Engineer: The target is a bacterial type II toxin-antitoxin system RelE/ParE family toxin.

Target sequence: MTSRVRFEDEADAEYRAAARWYEGRRTGLALEFFDAVDAAVRQIVDLPRAGAKVPRLPTSLPVRRIPVKRFPYHVVYLEESAAIRVLALAHDRRKPGYWKSRLP

Starting nanobody, numbered sequentially along the chain: EVQLVESGGGLVKPGGSLRLSCAASGFTFIPRLMAWFRQAPGKEREFVSAISYNGIPVYADSVKGRFTISRDNAKNSLYLQMNSLRAEDTAVYYCAASEFFSGFSELAYWGQGTLVTVSS

Modelled complex:
């Protein structure tokens, strides 16, 4: 189930950077962040079409985003036939669509 | 049946090193969070380190810089490299893992522990 979800290298780097930053703010905060990201991933696995569609993309690229609860992040993902690709772990203050260069 | 089995504990002099291993079996899915805890005699069990499915580590302040956690998802194994060991690191070390779909903050599975003694 979770093996069908794959973080792209850039998304993985964003996730690692965020976790390190939160743990630097307070001991144990990264663990709360892991739980919140995992909950978002679980929602995507259970209901891949539940995330809000990202507008102004070709119909062949149904990119969606889902919030990470309690943290100012969204999981940006693309559902493919055999897998779900996480394109970004996007901070809410980043430029909208900055991850579009990661699209196939 | 889910099992977590620790190994690698032993007696070591201050300043020495040990590497702990934890073999996980019986899981339907690889655990999202795996962790090491320790308990010295007469003390509460305390957090040592955790590592996310993606390999992102977290450390207690008391071990940061001296201990390194890692995991091998292909083998469903967890490791703790302990360097610069001190007498206060003496404890039984426990491997723990989360349940896949419940209690992200709850570590549902625990090993039996492996004893680490740091003594002259």
């Amino acid at each position: 189930m979770t093996s069908r979800v794959r973080f792209e290298d850039e998304a993985d780097a964003e996730y690692r950077a965020a976790a390190r930053w939160y743990e630097g703010r307070r001991t144990g905060l990264a663990l709360e962040f892991f739980d919140a990201v995992d909950a978002a991933v679980r929602q995507i696995v259970d209901l891949p079409r539940a995330g809000a569609k990202v507008p102004r993309l070709p119909t062949s690229l149904p990119v969606r985003r889902i919030p990470v609860k309690r943290f100012p992040y969204h999981v940006v993902y693309l559902e493919e036939s055999a897998a779900i690709r996480v394109l970004a772990l996007a901070h809410d203050r980043r430029k909208p669509g900055y991850w579009k260069s990661r699209l196939p | 049946e889910v099992q977590l089995v620790e190994s690698g504990g032993g007696l070591v002099k201050p300043g020495g090193s040990l590497r702990l291993s934890c073999a996980a079996s019986g899981f339907t899915f690889i655990p999202r969070l795996m962790a090491w805890f320790r308990q010295a005699p007469g003390k509460e069990r305390e957090f040592v380190s955790a590592i996310s499915y993606n390999g992102i580590p977290v450390y207690a302040d008391s071990v940061k810089g001296r201990f390194t956690i890692s995991r091998d998802n292909a083998k469903n194994s967890l490791y703790l490299q302990m360097n610069s060991l001190r007498a206060e690191d003496t404890a039984v070390y426990y491997c723990a893992a989360s349940e896949f779909f419940s209690g992200f903050s709850e570590l549902a599975y625990w090993g039996q522990g492996t004893l680490v003694t740091v003594s002259s």

Analyst: The structures and binding outcomes here are all computational estimates, and none has been measured.

Engineer: Were the binder to carry S105Y, how would it fare against the starting design?

Analyst: Likely worse, so the start remains the running best. Ser105 in CDR3 only grazes the target's Asp35, and with tyrosine there is no reliable bound arrangement. The large ring may be hard to accommodate there.

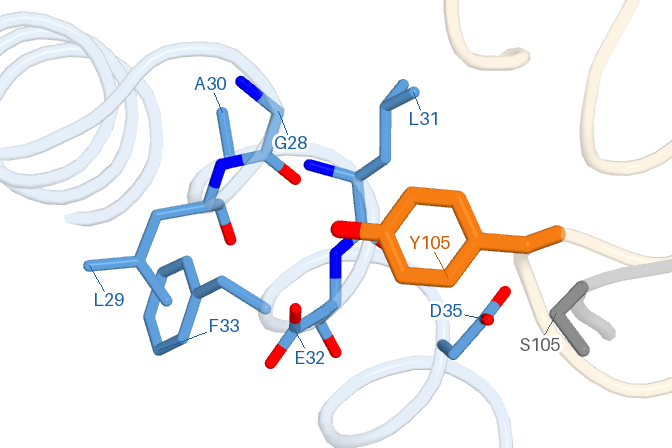
S105Y overlaid on the earlier pose, with the old side chain gray, the new one orange, and target residues including Leu31, Glu32 and Asp35 blue. The close-ups each come from a single predicted structure, whose polar contacts are dashed; only those that persist from model to model count as bonds in the text.

Engineer: Is the binder worse after I30T?

Analyst: No, it is predicted to bind far better, and this becomes the running best. Neither isoleucine nor threonine at this CDR1 position holds a steady target contact, so the effect looks indirect. In CDR3, Phe101 gains packing on the target's Val5, while the Gly103 backbone and Ser105 gain hydrogen bonds to its Asp38 and Asp35, respectively. The binder's Arg32 gives up its salt bridge to that Asp38.

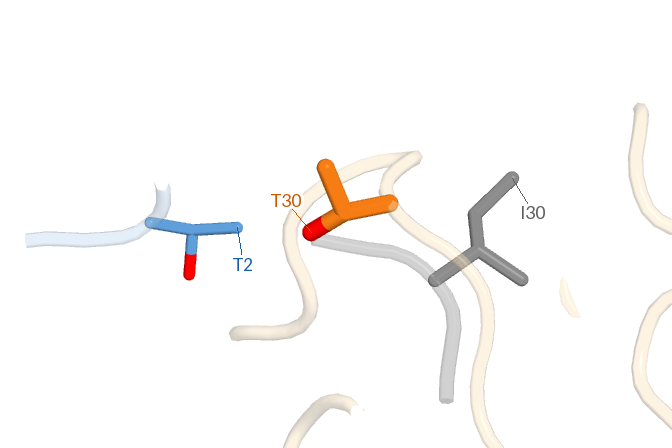
I30T near target Thr2, with the old binder laid onto the new pose.

Engineer: Does Y53D weaken or strengthen the grip?

Analyst: It strengthens the predicted grip greatly, and joins I30T in the running best. Tyr53 in CDR2 rests against the target's Tyr15, which aspartate hardly reaches. The gains lie elsewhere: the binder's Ile56 meets target Arg20, its Phe100 meets target Val41, and its Glu99 forms a salt bridge with target Arg42. The benefit may come from the loops settling differently.

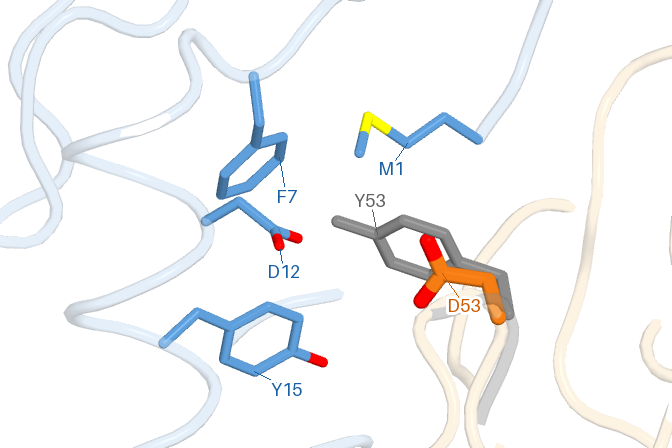
Y53D beside target Phe7, Asp12 and Tyr15.

Engineer: What consequence does D53A/F101V/S102Y have for binding?

Analyst: Modelled binding becomes far weaker. In CDR3, Phe101 lies against the target's Phe7, Tyr15, Asp38 and Val41, whereas valine merely brushes Asp38. The new Tyr102 takes over some of that packing but lacks serine's hydrogen bonds to target Tyr15 and the Phe34 backbone. Ala53 has no steady partner, and the binder's Glu99 loses its salt bridge. No single mutation can be blamed.

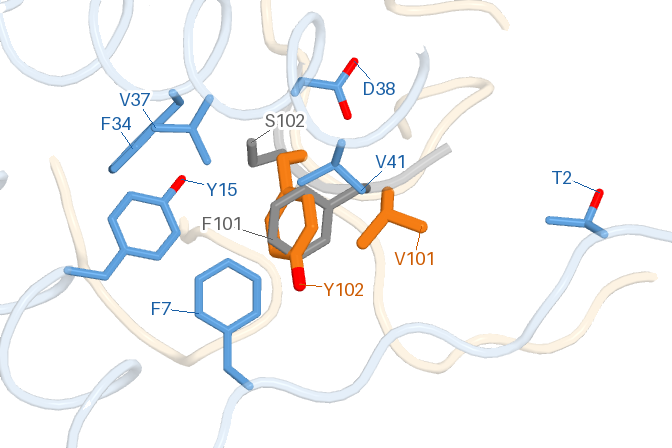
F101V and S102Y among target Phe7, Tyr15, Phe34, Asp38 and Val41.

Engineer: Rate S52L as positive, negative or null for affinity.

Analyst: Strongly negative, by the prediction. Ser52 in CDR2 sits against the target's Phe34, and the leucine design cannot be placed with confidence. Leucine would ordinarily suit an aromatic neighbour, so the contacts don't explain the loss.

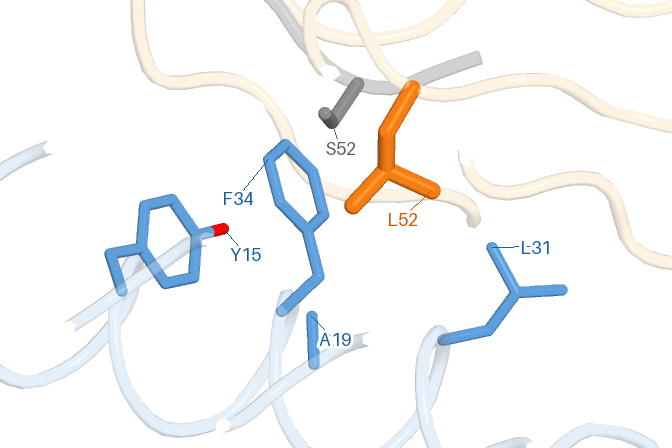
S52L with target Tyr15, Ala19, Leu31 and Phe34.

Engineer: Predict the effect of R32K on complex formation.

Analyst: It is predicted to be heavily disfavoured. Arg32 in CDR1 has no lasting target contact in the running best, yet lysine leaves the binding mode uncertain despite keeping the charge. Arginine may help shape the loops, though the contacts give no answer.

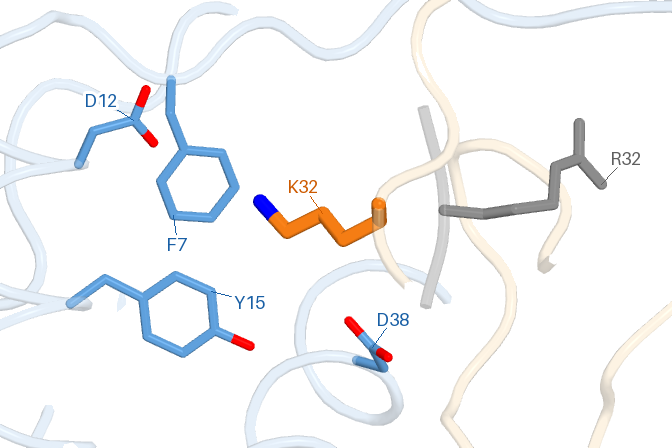
R32K with target Phe7, Asp12, Tyr15 and Asp38.

Engineer: How would a design carrying R32K/S52L/D53Y fare against the running best?

Analyst: Likely far worse. It combines two mutations that each hurt alone with a return to tyrosine at position 53, next to the target's Tyr15. No dependable complex emerges, so their separate contributions can't be read.

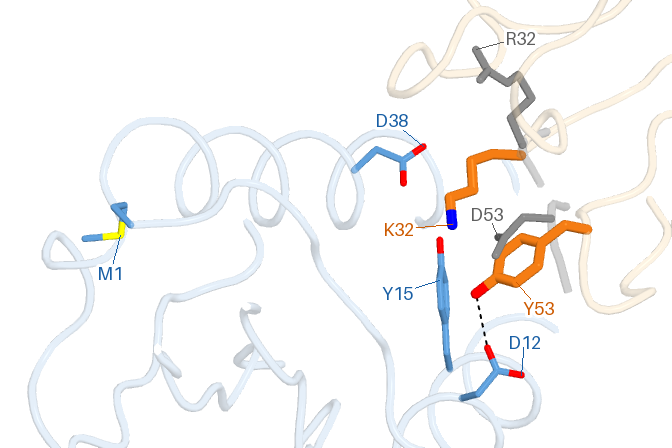
D53Y and R32K near target Asp12, Tyr15 and Asp38.

Engineer: Does F29G make this a worse binder?

Analyst: Yes, it is expected to bind far worse. Phe29 in CDR1 has no steady hold on the target, but with glycine the binder finds no convincing placement. Exchanging a large ring for a flexible residue may remove internal support for the loop.

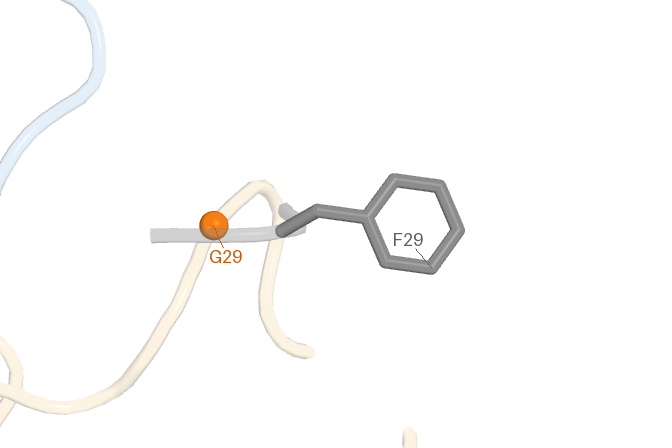
F29G overlaid on the earlier pose, with no target residue close enough to be drawn.

Engineer: Does E106S tighten or loosen the grip?

Analyst: Neither, the computed grip is essentially unchanged, and the running best keeps glutamate. Glu106 in CDR3 forms a salt bridge with the target's Arg42 but also sits near its negatively charged Asp38. Serine only skims Asp38. Losing an attraction and a repulsion together plausibly evens out.

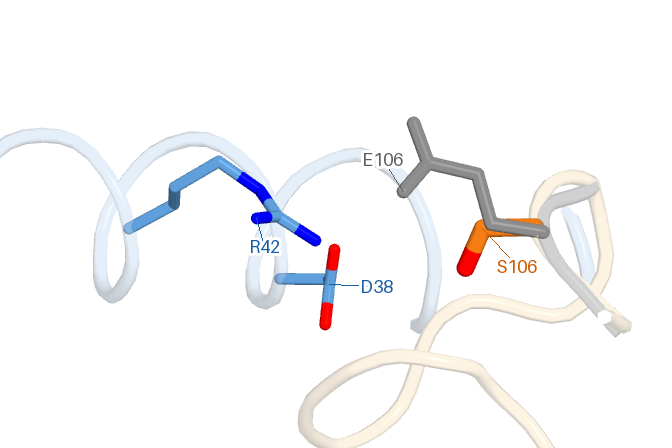
E106S beside target Asp38 and Arg42.

Engineer: What does F104L do to binding?

Analyst: Predicted binding becomes much weaker. Phe104 in CDR3 leans on the target's Leu31 and hydrogen-bonds through its backbone to target Asp35. With leucine, the complex is poorly defined, which suggests that hydrophobicity alone is not enough and the ring's size or shape matters.

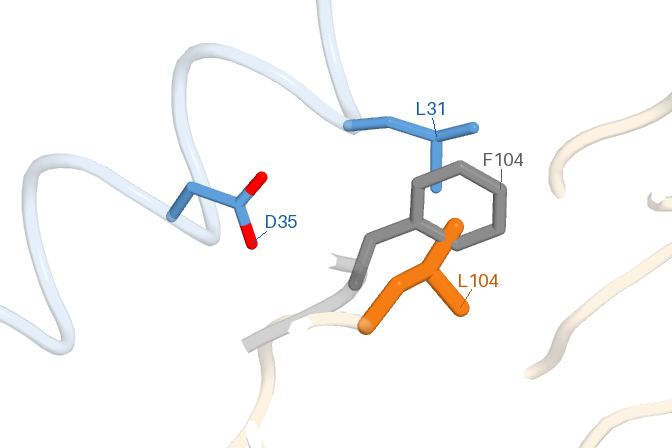
F104L beside target Leu31 and Asp35.

Engineer: Is F100H positive, negative or null for affinity?

Analyst: Very negative, as modelled. Phe100 in CDR3 covers the target's Thr2, Val41, Arg42 and Val45, while histidine scarcely meets Arg42. The binder's Glu99 also loses its salt bridge, and its Phe101 comes away from target Tyr15 and Asp38. A smaller, more polar ring probably suits the two valines poorly.

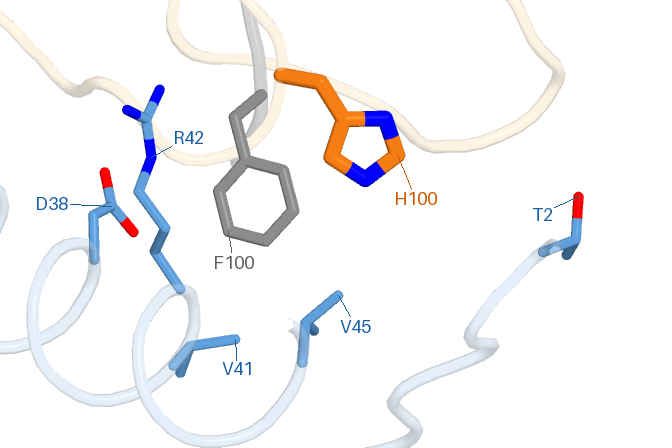
F100H with target Thr2, Val41, Arg42 and Val45.

Engineer: What is the prediction for complex formation with T30I/S102A/F104Y?

Analyst: It is predicted to be strongly disfavoured. The design reverts Thr30, which just brushes the target's Ser3, removes the hydrogen-bonding hydroxyl of Ser102, and adds a hydroxyl to the ring facing target Leu31. It has no trustworthy bound structure, and any of the three could contribute.

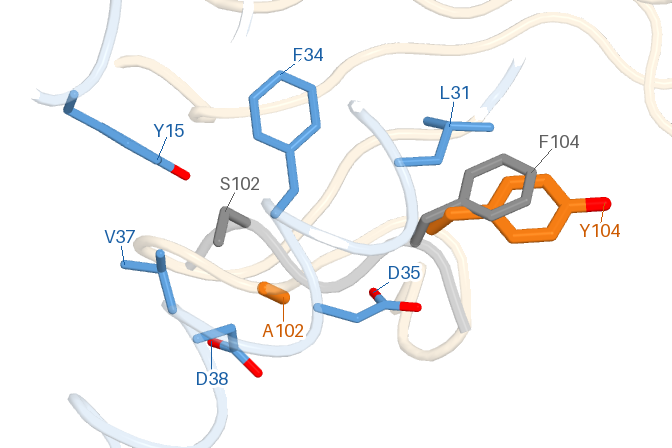
S102A and F104Y among target Tyr15, Leu31, Phe34, Asp35 and Asp38.

Engineer: Were the binder to carry only S102A, how would it compare with the running best?

Analyst: Likely far worse. Ser102 nestles against the target's Phe34 and hydrogen-bonds to that residue's backbone and to target Tyr15, while its own backbone bonds to target Asp38. Alanine keeps only glancing contact with target Asp38 and Arg42, and the binder's Glu99 salt bridge goes too. The hydroxyl appears to help pin CDR3 in place.

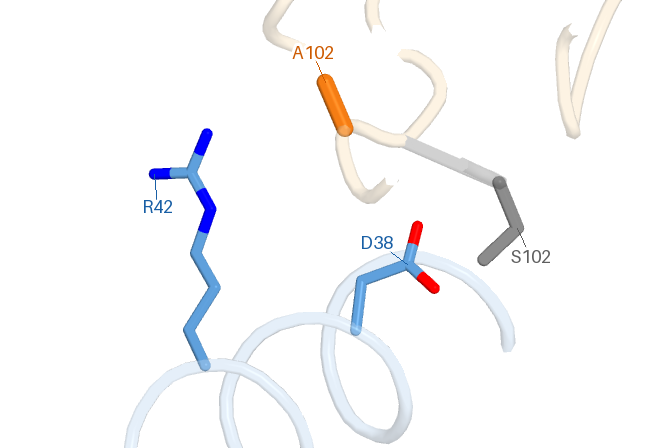
S102A near target Asp38 and Arg42, with the old binder laid onto the new pose.

Engineer: Is binding worse after L33F?

Analyst: Yes, it is predicted to be far worse. Leu33 in CDR1 fits against the target's Phe34, and phenylalanine leaves the binder without a clear docking position. The larger, stiffer side chain may crowd this spot.

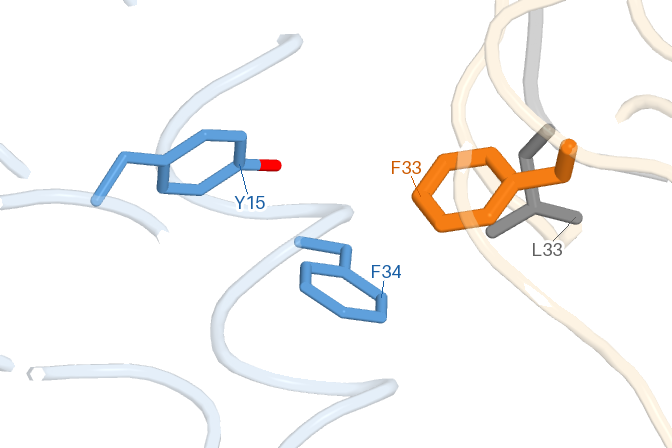
L33F beside target Tyr15 and Phe34.

Engineer: Does S102R strengthen or weaken the hold on the target?

Analyst: Neither, the modelled hold is about the same, so serine stays. Arginine gives up serine's side-chain hydrogen bonds but forms a salt bridge with the target's Asp12, lies along its Tyr15 and keeps the backbone bond to its Asp38. That may offset the losses elsewhere: the binder's Glu99 salt bridge, its Asn54 backbone bond to target Arg16, and its Phe101 packing on Tyr15. Unlike alanine, arginine brings a replacement polar interaction.

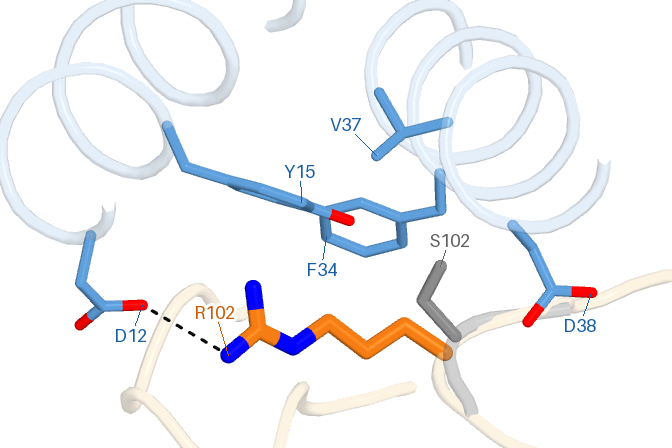
S102R with target Asp12, Tyr15, Phe34 and Asp38.

Engineer: What effect does S52M have on binding?

Analyst: Computed binding becomes far weaker. Methionine replaces the small serine against the target's Phe34, and no reliable complex results. As with leucine, extra bulk seems hard to accept while the rest of this binder stays as it is.

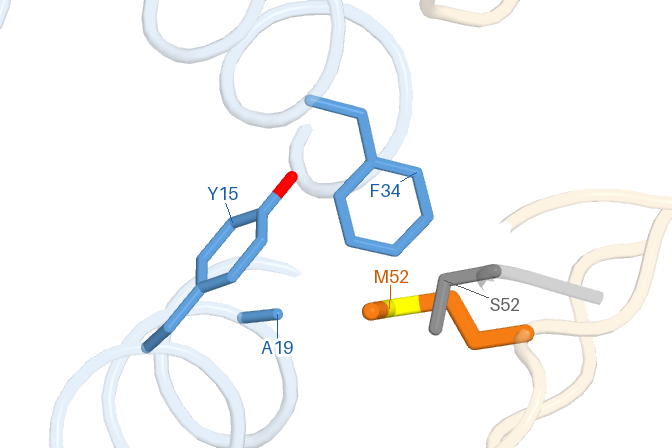
S52M near target Tyr15, Ala19 and Phe34.

Engineer: How do you rate N54S/F101L/F104Y for affinity?

Analyst: Sharply negative, according to the prediction. Asn54 in CDR2 hydrogen-bonds to the target's Asp12 and, through its backbone, to target Arg16. Phe101 occupies the patch around target Phe7 and Val41, and Phe104 covers target Leu31. With all three altered, the binder's placement is uncertain, and the loss can't be assigned to one mutation.

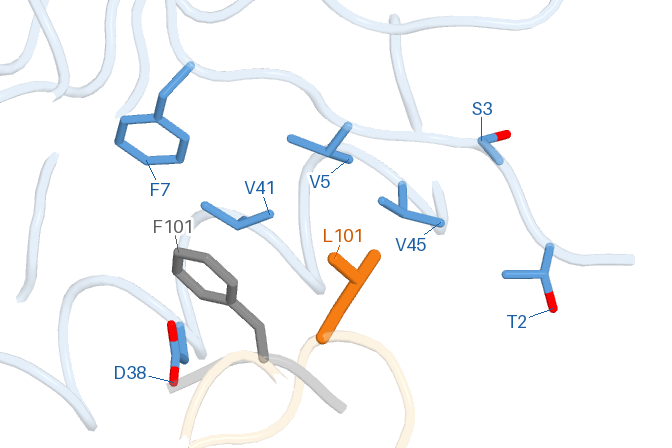
F101L among target Val5, Phe7, Asp38, Val41 and Val45.

Engineer: Predict the outcome of S52L/D53Y/E106S for complex formation.

Analyst: It is predicted to be favoured, and this becomes the running best. Leu52 packs against the target's Tyr15 as well as its Phe34. Tyr53 lies against target Asp12 and Tyr15 and hydrogen-bonds to Asp12, while Ser106 gives up both the salt bridge to target Arg42 and the like charge near target Asp38. The binder's Val58 regains contact with Phe34, as its Ile56 leaves that residue and target Ala19.

Context matters here. S52L alone is predicted to be far worse, E106S alone is neutral, and aspartate beats tyrosine at position 53 in the earlier background. S52L/D53Y also fares badly when paired with R32K instead of E106S. The mutations appear to depend on one another, so the credit belongs to the combination.

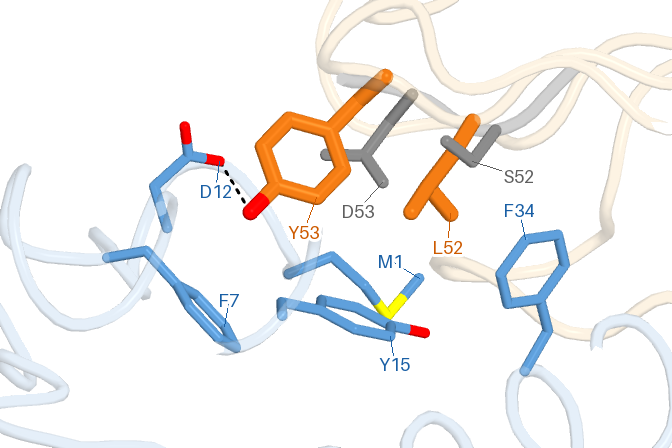
S52L and D53Y with target Phe7, Asp12, Tyr15 and Phe34.

Engineer: Which design is best overall?

Analyst: That last one, which has a confidently modelled interface and is predicted to bind far better than the start. Position 53 is back to tyrosine, so the net change is I30T/S52L/E106S.

Final sequence: EVQLVESGGGLVKPGGSLRLSCAASGFTFTPRLMAWFRQAPGKEREFVSAILYNGIPVYADSVKGRFTISRDNAKNSLYLQMNSLRAEDTAVYYCAASEFFSGFSSLAYWGQGTLVTVSS

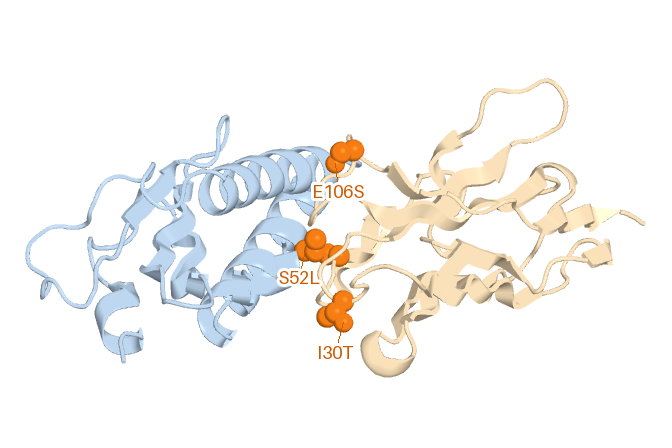
The whole final complex, with the target pale blue, the binder pale orange, and the side chains changed by I30T/S52L/E106S as orange spheres.

Engineer: What does this target want from a binder?

Analyst: The predictions favour a CDR3 that lays aromatic rings on a mostly helical surface: Phe100 on the target's Val41 and Val45, Phe101 on its Phe7 and Tyr15, and Phe104 on its Leu31. Polar contacts accompany the rings. The binder's Ser102 and Gly103 hydrogen-bond to target Asp38, its small Ser105 bonds to target Asp35, and its Glu99 pairs with target Arg42. Position 102 does best with a side chain that finds a polar partner, as serine and arginine do.

In CDR2, they favour Leu52 and Tyr53 around the target's Tyr15 when introduced together with Ser106, with Asn54 bonding to target Asp12 and Ile56 resting on target Arg16 and Arg20. The binder's Leu33, Phe47 and Val58 give hydrophobic cover to the target's Leu31 and Phe34, and framework Asp61 and Lys64 hydrogen-bond to target Thr27. In CDR1, Phe29, Thr30 and Arg32 are preferred despite having little direct contact.

The predictions disfavour histidine at binder position 100, leucine at 104, alanine at 102, bulky rings at 33 or 105, and enlarging position 52 on its own.